Scientist: Which surface of the copper chaperone CopZ does this antibody Fv cover?

Colleague: Mainly a helix, the cysteine-bearing loop leading into it, and a neighbouring patch near the C-terminus.

Scientist: The target sequence is: MTAETDTPQTTDSCCSPAGSCHGGAADVRIEPTAQTTAVYEVKGMTCGHCEGAVSSEIAEIAGVTSVEAVAATGQVTVTSEAPLTEEAVRAAVDEAGYELVGRTA

The starting binder is: VH: QVQLQQSGPRLVRPSQTLSLTCAISGDSISSEYAENSWIRQSPSRGLEWLGRTRYRIKWKNDYAVSVKSRITVNPDTSRNQFTLQLNSVTPEDTALYYCAREEFPSYDYFRDYWGQGTLVTVSS VL: QSALTQPASVSGSPGQSITISCTGTSSNIGGWGYVSWYQQHPDKAPKVLLYDNTKRASGVSSRFSGSKSGNTASLTISGLQAEDQADYHCSSYERHNRKVFGGGTKLTVL

Predicted complex (target, then binder):
């Protein structure tokens, strides 16, 4: 006995609700992207143009929306659409020619 | 007292490699606050930054776009010096060549030191 | 041609103030910046006066000051002295931490 089968046989668009089942989809689509912020310690930034080099390479990582590198403290604040891996940040800092010590926040 | 002493030939033939050396005394080439550069000067182009080598956790070299395909700047830590090699020179590479060391020991301090200059002529 | 534009010459009298301009683009002065100013006396190597747009190098007189607005940087020398007669060069950083210079300005003290 086959039963059936059961492909769902009807696509009741009810349940095309008047306003629609679409409401849920639109809500999902519109939700703002959460921003994350991480603070890293970078060794070797002793100059203003050092800040520019580090921030420029980190800004090339997908999803990064802002970077603030502060040579006086060695701190680099990165804001992104999703958390970054430490390996991605380390590769960028290394490409700029400096050393990622680690994440401090 | 930090001092930079340049050496190398003053006459180079076209198509050859120009090689210059800058010896540093009074501090280490691998100081993590220093940047060591080659800069040349000619009447037609003024000052022209060619490239730099510096150490933080590793050596990093950066080169001007105009010479990137022909230039190498190498540190030599055992001799406390850095070199310029510019391949395939033409008469347009005739210039007064300087080595320079810029020091950023903290964010609010800066010092510079320059070699004496080497006038290099590229001619047959 | 030089990446940055400077006037070929400027002049001033002792005690006056003069300003030397250095104009680039959004790829250098207007973007990266970190403008430096160099003084060069005849037959001598350049020496940095200012770095990071406005900061004075060690031992440089407060008569030298710098500013930057948009794509233009300026060096101002106040209380002009005979010893200030020299060539003045500007530099800016650009992408990939490269450095570019202006064509230089000859300052004559009358």
């Amino acid at each position: 006995m086959t039963a059936e089968t059961d492909t769902p046989q009807t696509t009741d668009s009810c349940c095309s609700p008047a306003g629609s089942c679409h409401g849920g989809a639109a809500d999902v689509r519109i939700e703002p992207t959460a921003q994350t912020t991480a603070v890293y310690e970078v060794k070797g930034m002793t100059c203003g143009h050092c800040e520019g080099a580090v921030s420029s390479e980190i800004a090339e990582i997908a999803g990064v929306t802002s970077v603030e590198a502060v040579a006086a403290t060695g701190q680099v604040t990165v804001t992104s659409e999703a958390p970054l891996t430490e390996e991605a940040v380390r590769a960028a800092v290394d490409e700029a020619g400096y050393e990622l010590v680690g994440r401090t926040a | 007292q930090v001092q930079l002493q340049q050496s190398g030939p003053r006459l180079v033939r076209p198509s050859q490699t120009l090689s210059l050396t800058c010896a540093i005394s009074g501090d280490s080439i691998s100081s993590e606050y220093a940047e060591n550069s080659w800069i040349r000067q000619s009447p037609s182009r003024g000052l022209e930054w060619l490239g730099r080598t510096r150490y933080r956790i590793k050596w990093k070299n950066d080169y001007a776009v105009s010479v990137k395909s022909r230039i190498t700047v190498n540190p030599d830590t055992s001799r406390n010096q850095f070199t310029l090699q510019l391949n395939s020179v033409t008469p347009e590479d005739t210039a007064l060549y300087y080595c320079a060391r810029e020091e950023f020991p903290s964010y609010d301090y800066f010092r510079d030191y320059w070699g004496q200059g080497t006038l290099v002529t590229v001619s047959s | 041609q030089s990446a940055l534009t400077q006037p070929a010459s400027v002049s001033g009298s002792p005690g006056q103030s003069i300003t030397i301009s250095c104009t680039g683009t959004s790829s250098n002065i207007g973007g990266w910046g970190y403008v430096s100013w160099y003084q060069q006396h005849p037959d001598k190597a350049p020496k940095v006066l200012l770095y990071d747009n406005t900061k004075r190098a060690s031992g440089v007189s407060s008569r030298f000051s710098g500013s930057k607005s948009g794509n233009t940087a300026s060096l101002t020398i106040s209380g002009l002295q005979a010893e200030d007669q020299a060539d003045y060069h500007c530099s800016s950083y650009e992408r990939h931490n490269r450095k570019v210079f202006g064509g230089g300005t000859k300052l004559t003290v009358l």

Colleague: Numbering runs sequentially along each chain. H: and L: mark the binder's heavy and light chains; target residues have no prefix. Every effect comes from comparing predicted interfaces, so structures and outcomes alike are computed, not measured.

Scientist: H:Asn36, in CDR-H1, has no consistent target contact. Does H:N36W enhance binding?

Colleague: No, predicted binding drops. Tryptophan finds no partner either, and L:Tyr93 loses its hydrogen bond to His49. The added bulk may disturb neighbouring residues.

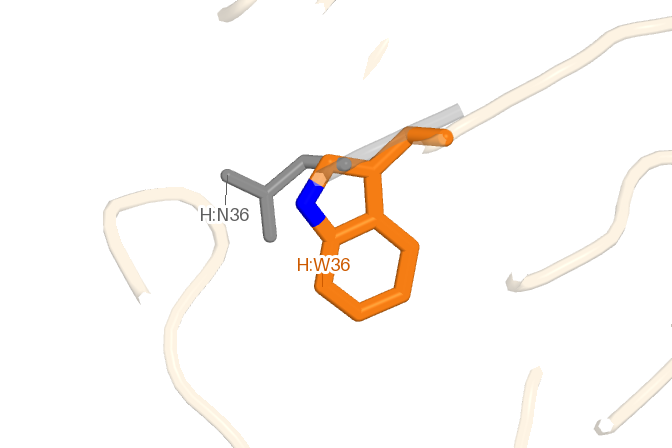
H:N36W, with the old side chain gray and the new one orange; target residues, blue elsewhere, are too distant to appear. These views use one predicted model apiece and draw its polar contacts as dashes; the text goes by what most predictions agree on, which may be fewer bonds.

Scientist: H:Lys58 grazes Asp94, while L:Asn97 brushes His49, Ala53 and Tyr98. H:K58F with L:N97D: gain, loss, or wash?

Colleague: A predicted loss. Phenylalanine still only grazes Asp94, aspartate disengages, and heavy-chain packing against Gly44, His49 and Tyr98 thins. Neither substitution can be blamed alone.

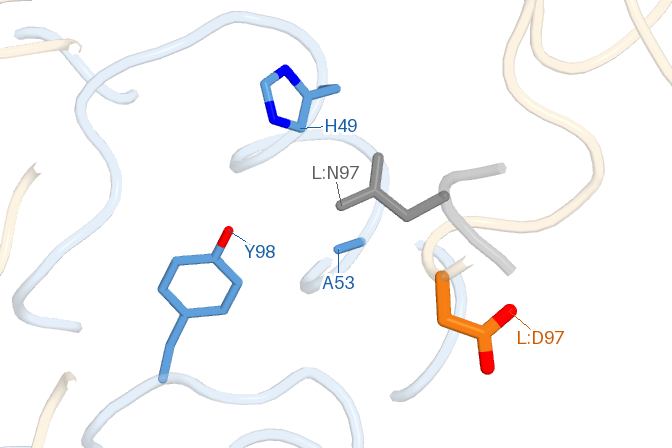
L:N97D with target His49, Ala53 and Tyr98.

Scientist: L:Asp52 hydrogen-bonds to the Gly48 backbone, and L:Tyr93 bonds to and rests against His49. Would a mutant with L:D52E and L:Y93V lose grip?

Colleague: No, its modelled grip stays about the same, so the starting design remains the reference. Valine gives up His49, but the longer glutamate reaches the backbones of both Gly48 and His49, perhaps compensating.

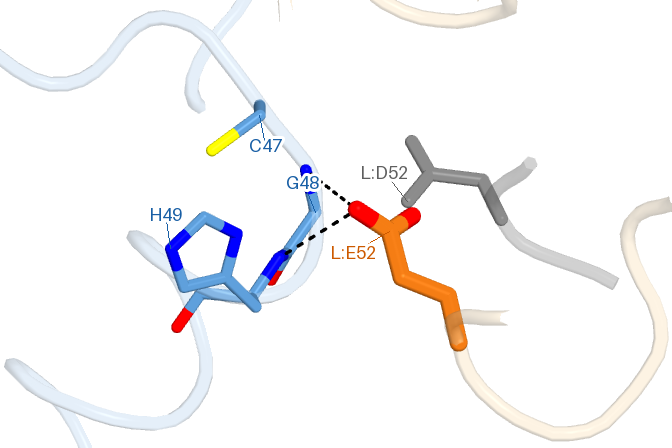
L:D52E with target Cys47, Gly48 and His49.

Scientist: H:Arg56 contacts Tyr98 and bonds to the Gly44 backbone; L:Trp32 covers Gly52, Ala53 and Ser56 on the helix. Would H:R56K with L:W32Y compromise the hold?

Colleague: Unlikely; the hold is predicted to tighten, and this mutant becomes the reference. Lysine keeps only Tyr98. Tyrosine preserves the helix packing and adds a hydrogen bond to the Ala53 backbone. A ring with a hydroxyl may suit these small residues, though either substitution could be responsible.

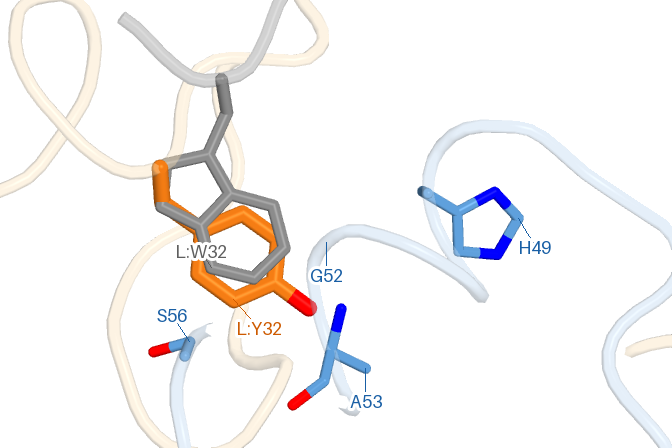
L:W32Y with target His49, Gly52, Ala53 and Ser56.

Scientist: H:Ser106 skims Thr46, and L:His96 hydrogen-bonds to Glu57. After H:S106Q and L:H96N, does the binder attach better?

Colleague: No, it is predicted to attach less well. Glutamine gains nothing at Thr46, asparagine hardly reaches Glu57, and H:Tyr107 loses a bond to Glu51. Weaker engagement of both glutamates may explain it.

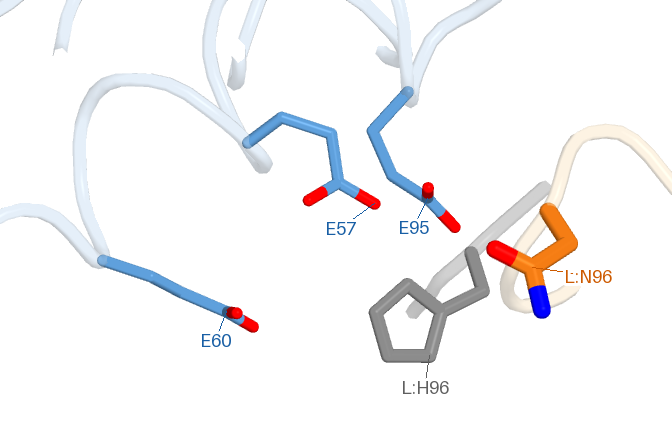
L:H96N with target Glu57, Glu60 and Glu95.

Scientist: H:Lys60, in CDR-H2, bonds to the Glu95 backbone and lies against Gly97. Following H:K60Y, how does binding compare with the reference?

Colleague: It is computed to be worse. Tyrosine keeps Gly97 and bonds to Asp94 instead. A flexible, positive side chain probably suits this acidic stretch better.

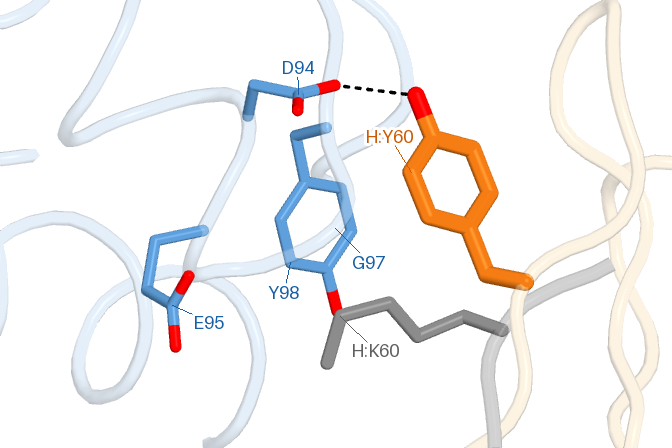
H:K60Y with target Asp94, Glu95, Gly97 and Tyr98.

Scientist: In CDR-L1, L:Tyr32 covers Gly52, Ala53 and Ser56, and L:Tyr34 covers Gly48, His49 and Gly52, both with backbone hydrogen bonds. Does L:Y32K with L:Y34R enhance binding?

Colleague: No, it reduces predicted binding. Lysine bonds to the Val67 backbone instead, and arginine retains only Gly52. Glycines leave the helix backbone exposed, which likely favors flat rings over long charged chains.

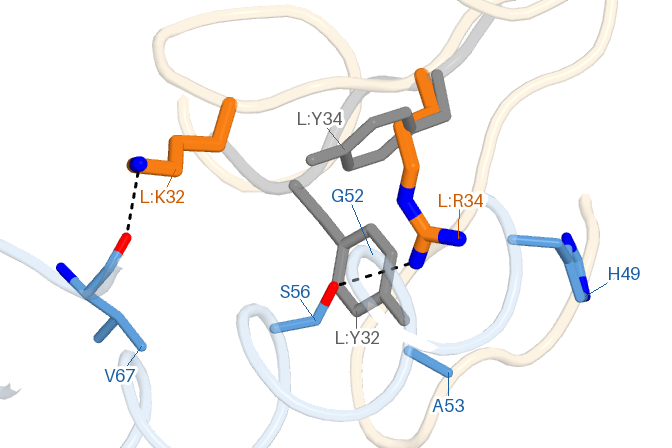
L:Y32K and L:Y34R with target His49, Gly52, Ala53, Ser56 and Val67, the old binder overlaid on the new pose.

Scientist: L:Tyr34 spans Gly48, His49 and Gly52, and L:Tyr93 also leans on His49. L:Y34H with L:Y93W: gain, loss, or wash?

Colleague: A large predicted loss. Both new rings touch His49, but histidine drops Gly52 and the backbone bonds. His49 also loses its bond to H:Glu35 and its packing with H:Phe104, suggesting that aromatic rings are not interchangeable around it.

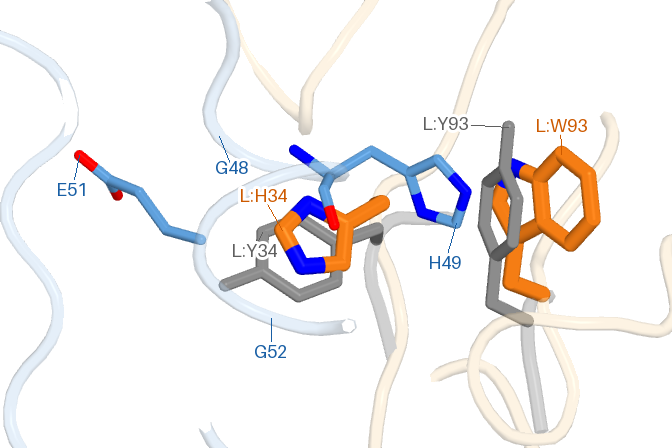
L:Y34H and L:Y93W with target Gly48, His49, Glu51 and Gly52.

Scientist: H:Lys60 holds Glu95 and Gly97, while L:Tyr32 meets Gly52, Ala53 and Ser56. Would H:K60N with L:Y32L loosen the grip?

Colleague: Yes, the modelled grip loosens. Asparagine merely brushes Gly97, and leucine keeps Gly52 and Ser56 but not Ala53. Each position forfeits a hydrogen bond to the target backbone, a plausible cost.

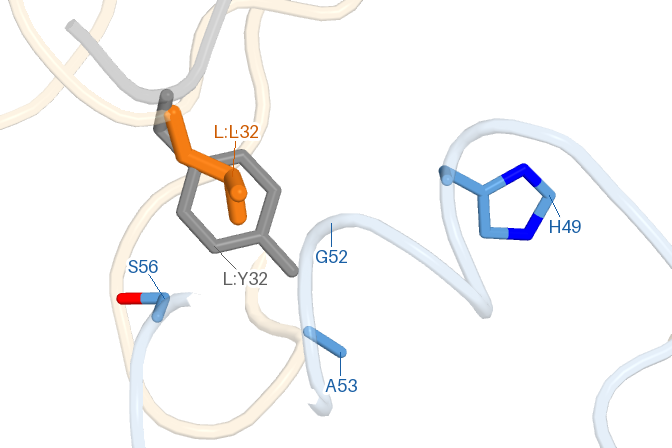
L:Y32L with target His49, Gly52, Ala53 and Ser56.

Scientist: H:Arg54 bonds to the Ala96 backbone, and H:Lys56 rests on Tyr98. Would H:R54Q with H:K56R compromise the hold?

Colleague: Yes, the prediction is a weaker hold. Glutamine makes no lasting contact, while the restored arginine adds a bond to Tyr98. That apparently cannot replace the reach to Ala96.

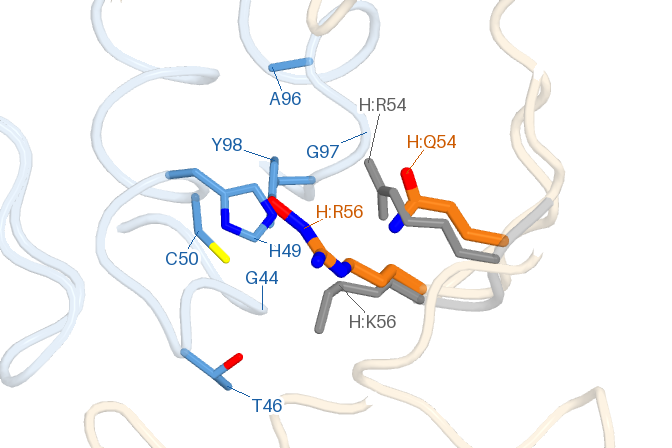
H:R54Q and H:K56R with target residues including Gly44, Ala96, Gly97 and Tyr98.

Scientist: H:Phe104, in CDR-H3, sits against Cys47 and His49, and L:Tyr32 against Gly52, Ala53 and Ser56. After H:F104N and L:Y32D, does the binder attach better?

Colleague: No, predicted attachment is far worse. The binder cannot be placed reliably, so its new contacts are unknown. Swapping two rings for small polar groups probably removes too much packing surface.

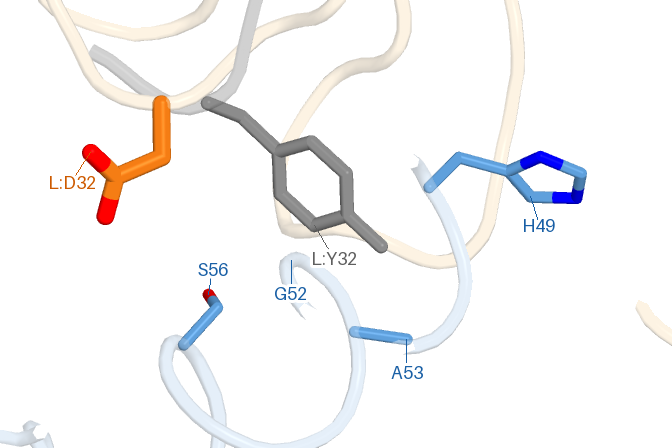
L:Y32D overlaid on the earlier design's pose, with target His49, Gly52, Ala53 and Ser56.

Scientist: H:Tyr55 has no regular target partner, and L:Tyr93 leans on His49. Following H:Y55L and L:Y93D, how does binding compare with the reference?

Colleague: It is predicted to be better, making this the new reference. Leucine stays off the target, aspartate just grazes His49, and L:Tyr32 trades Ala53 for Ser55 and Ala59. A small acid may suit the space beside His49, but the contacts do not clearly explain the gain.

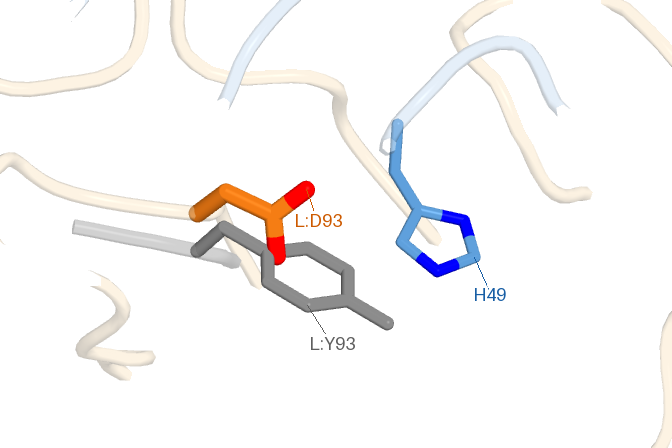
L:Y93D with target His49.

Scientist: In CDR-L3, L:Asp93 grazes His49, and L:Glu94 has no stable target contact. Does L:D93Y with L:E94D enhance binding?

Colleague: No, computed binding falls sharply. Tyrosine bonds to and packs against His49, and L:Asp94 stays unengaged, but the pose shifts and H:Tyr107 loses Gly48 and Glu51. That rearrangement may outweigh the local gain.

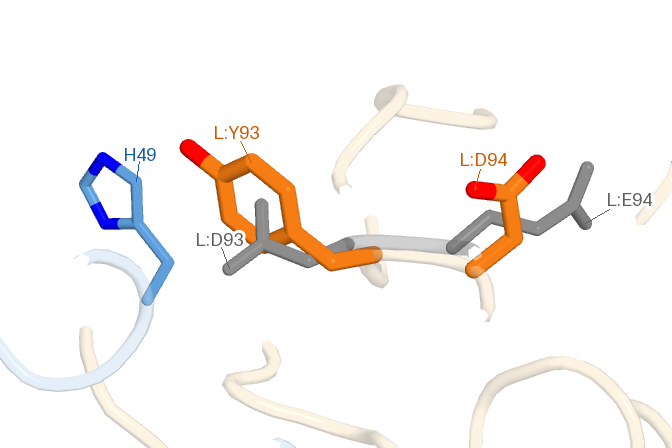
L:D93Y and L:E94D with target His49, the old binder overlaid on the new pose.

Scientist: L:His96 bonds to Glu57 through both its backbone and its side chain. L:H96N alone: gain, loss, or wash?

Colleague: A predicted loss. Only the backbone bond survives, suggesting that the shorter asparagine cannot reach the carboxylate as histidine does.

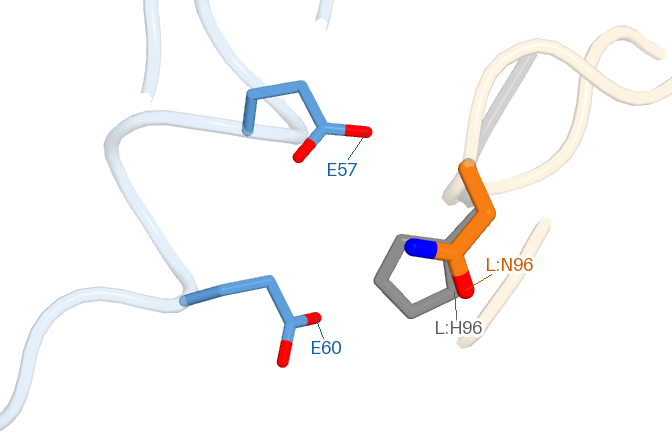
L:H96N with target Glu57 and Glu60.

Scientist: H:Pro105, in CDR-H3, makes no sustained target contact. Would H:P105I lose grip?

Colleague: No, its grip is expected to tighten, and it becomes the reference. Isoleucine only skims Thr46, but the H:Phe104 backbone now bonds to Thr46, and H:Tyr107 to the Ala71 backbone. Removing proline's constraint may let the loop settle its neighbours better.

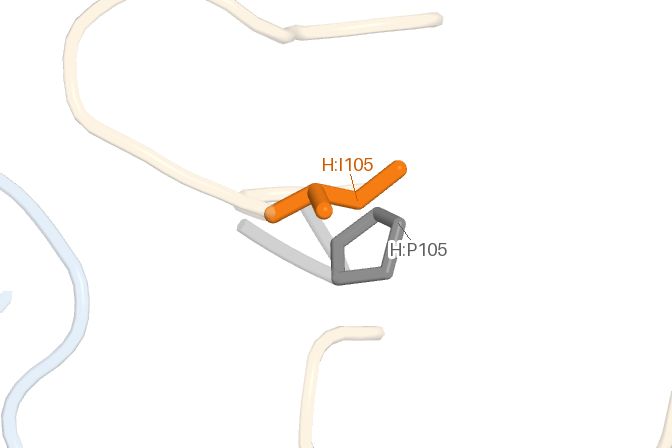
H:P105I, with no target residue near enough to draw.

Scientist: Which design is best overall?

Colleague: That one, carrying H:Y55L, H:R56K, H:P105I, L:W32Y and L:Y93D. It is predicted to bind far better than the start, with a confidently modelled interface. Its sequence is: VH: QVQLQQSGPRLVRPSQTLSLTCAISGDSISSEYAENSWIRQSPSRGLEWLGRTRLKIKWKNDYAVSVKSRITVNPDTSRNQFTLQLNSVTPEDTALYYCAREEFISYDYFRDYWGQGTLVTVSS VL: QSALTQPASVSGSPGQSITISCTGTSSNIGGYGYVSWYQQHPDKAPKVLLYDNTKRASGVSSRFSGSKSGNTASLTISGLQAEDQADYHCSSDERHNRKVFGGGTKLTVL

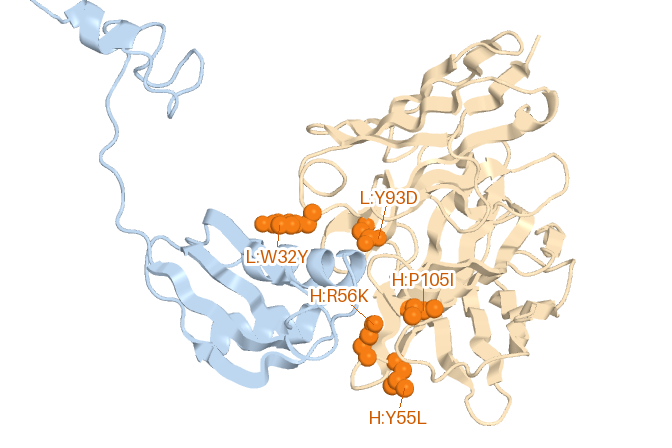
The final complex, with the target pale blue, the binder pale orange and the substituted side chains as orange spheres.

Scientist: What does this target want from a binder?

Colleague: The predictions favor aromatic cover for the loop and helix: H:Phe104 and H:Tyr107 around Cys47, and L:Tyr32 and L:Tyr34 over the glycines. His49 takes hydrogen bonds from two acids, H:Glu35 and L:Asp93. The helix glutamates suit hydrogen-bond donors and positive charge, with L:His96 at Glu57 and L:Arg95 forming a salt bridge to Glu60. The stretch from Glu95 to Tyr98 favors the long basic chains of H:Arg54, H:Lys56 and H:Lys60. Despite little direct contact, H:Ile105 is preferred over proline.

They disfavor tryptophan at H:36, tyrosine at H:60 and asparagine at L:96. Less certainly, because those substitutions come in pairs, they argue against stripping the rings from H:104, L:32 or L:34, shortening H:54, or placing a bulky ring at L:93.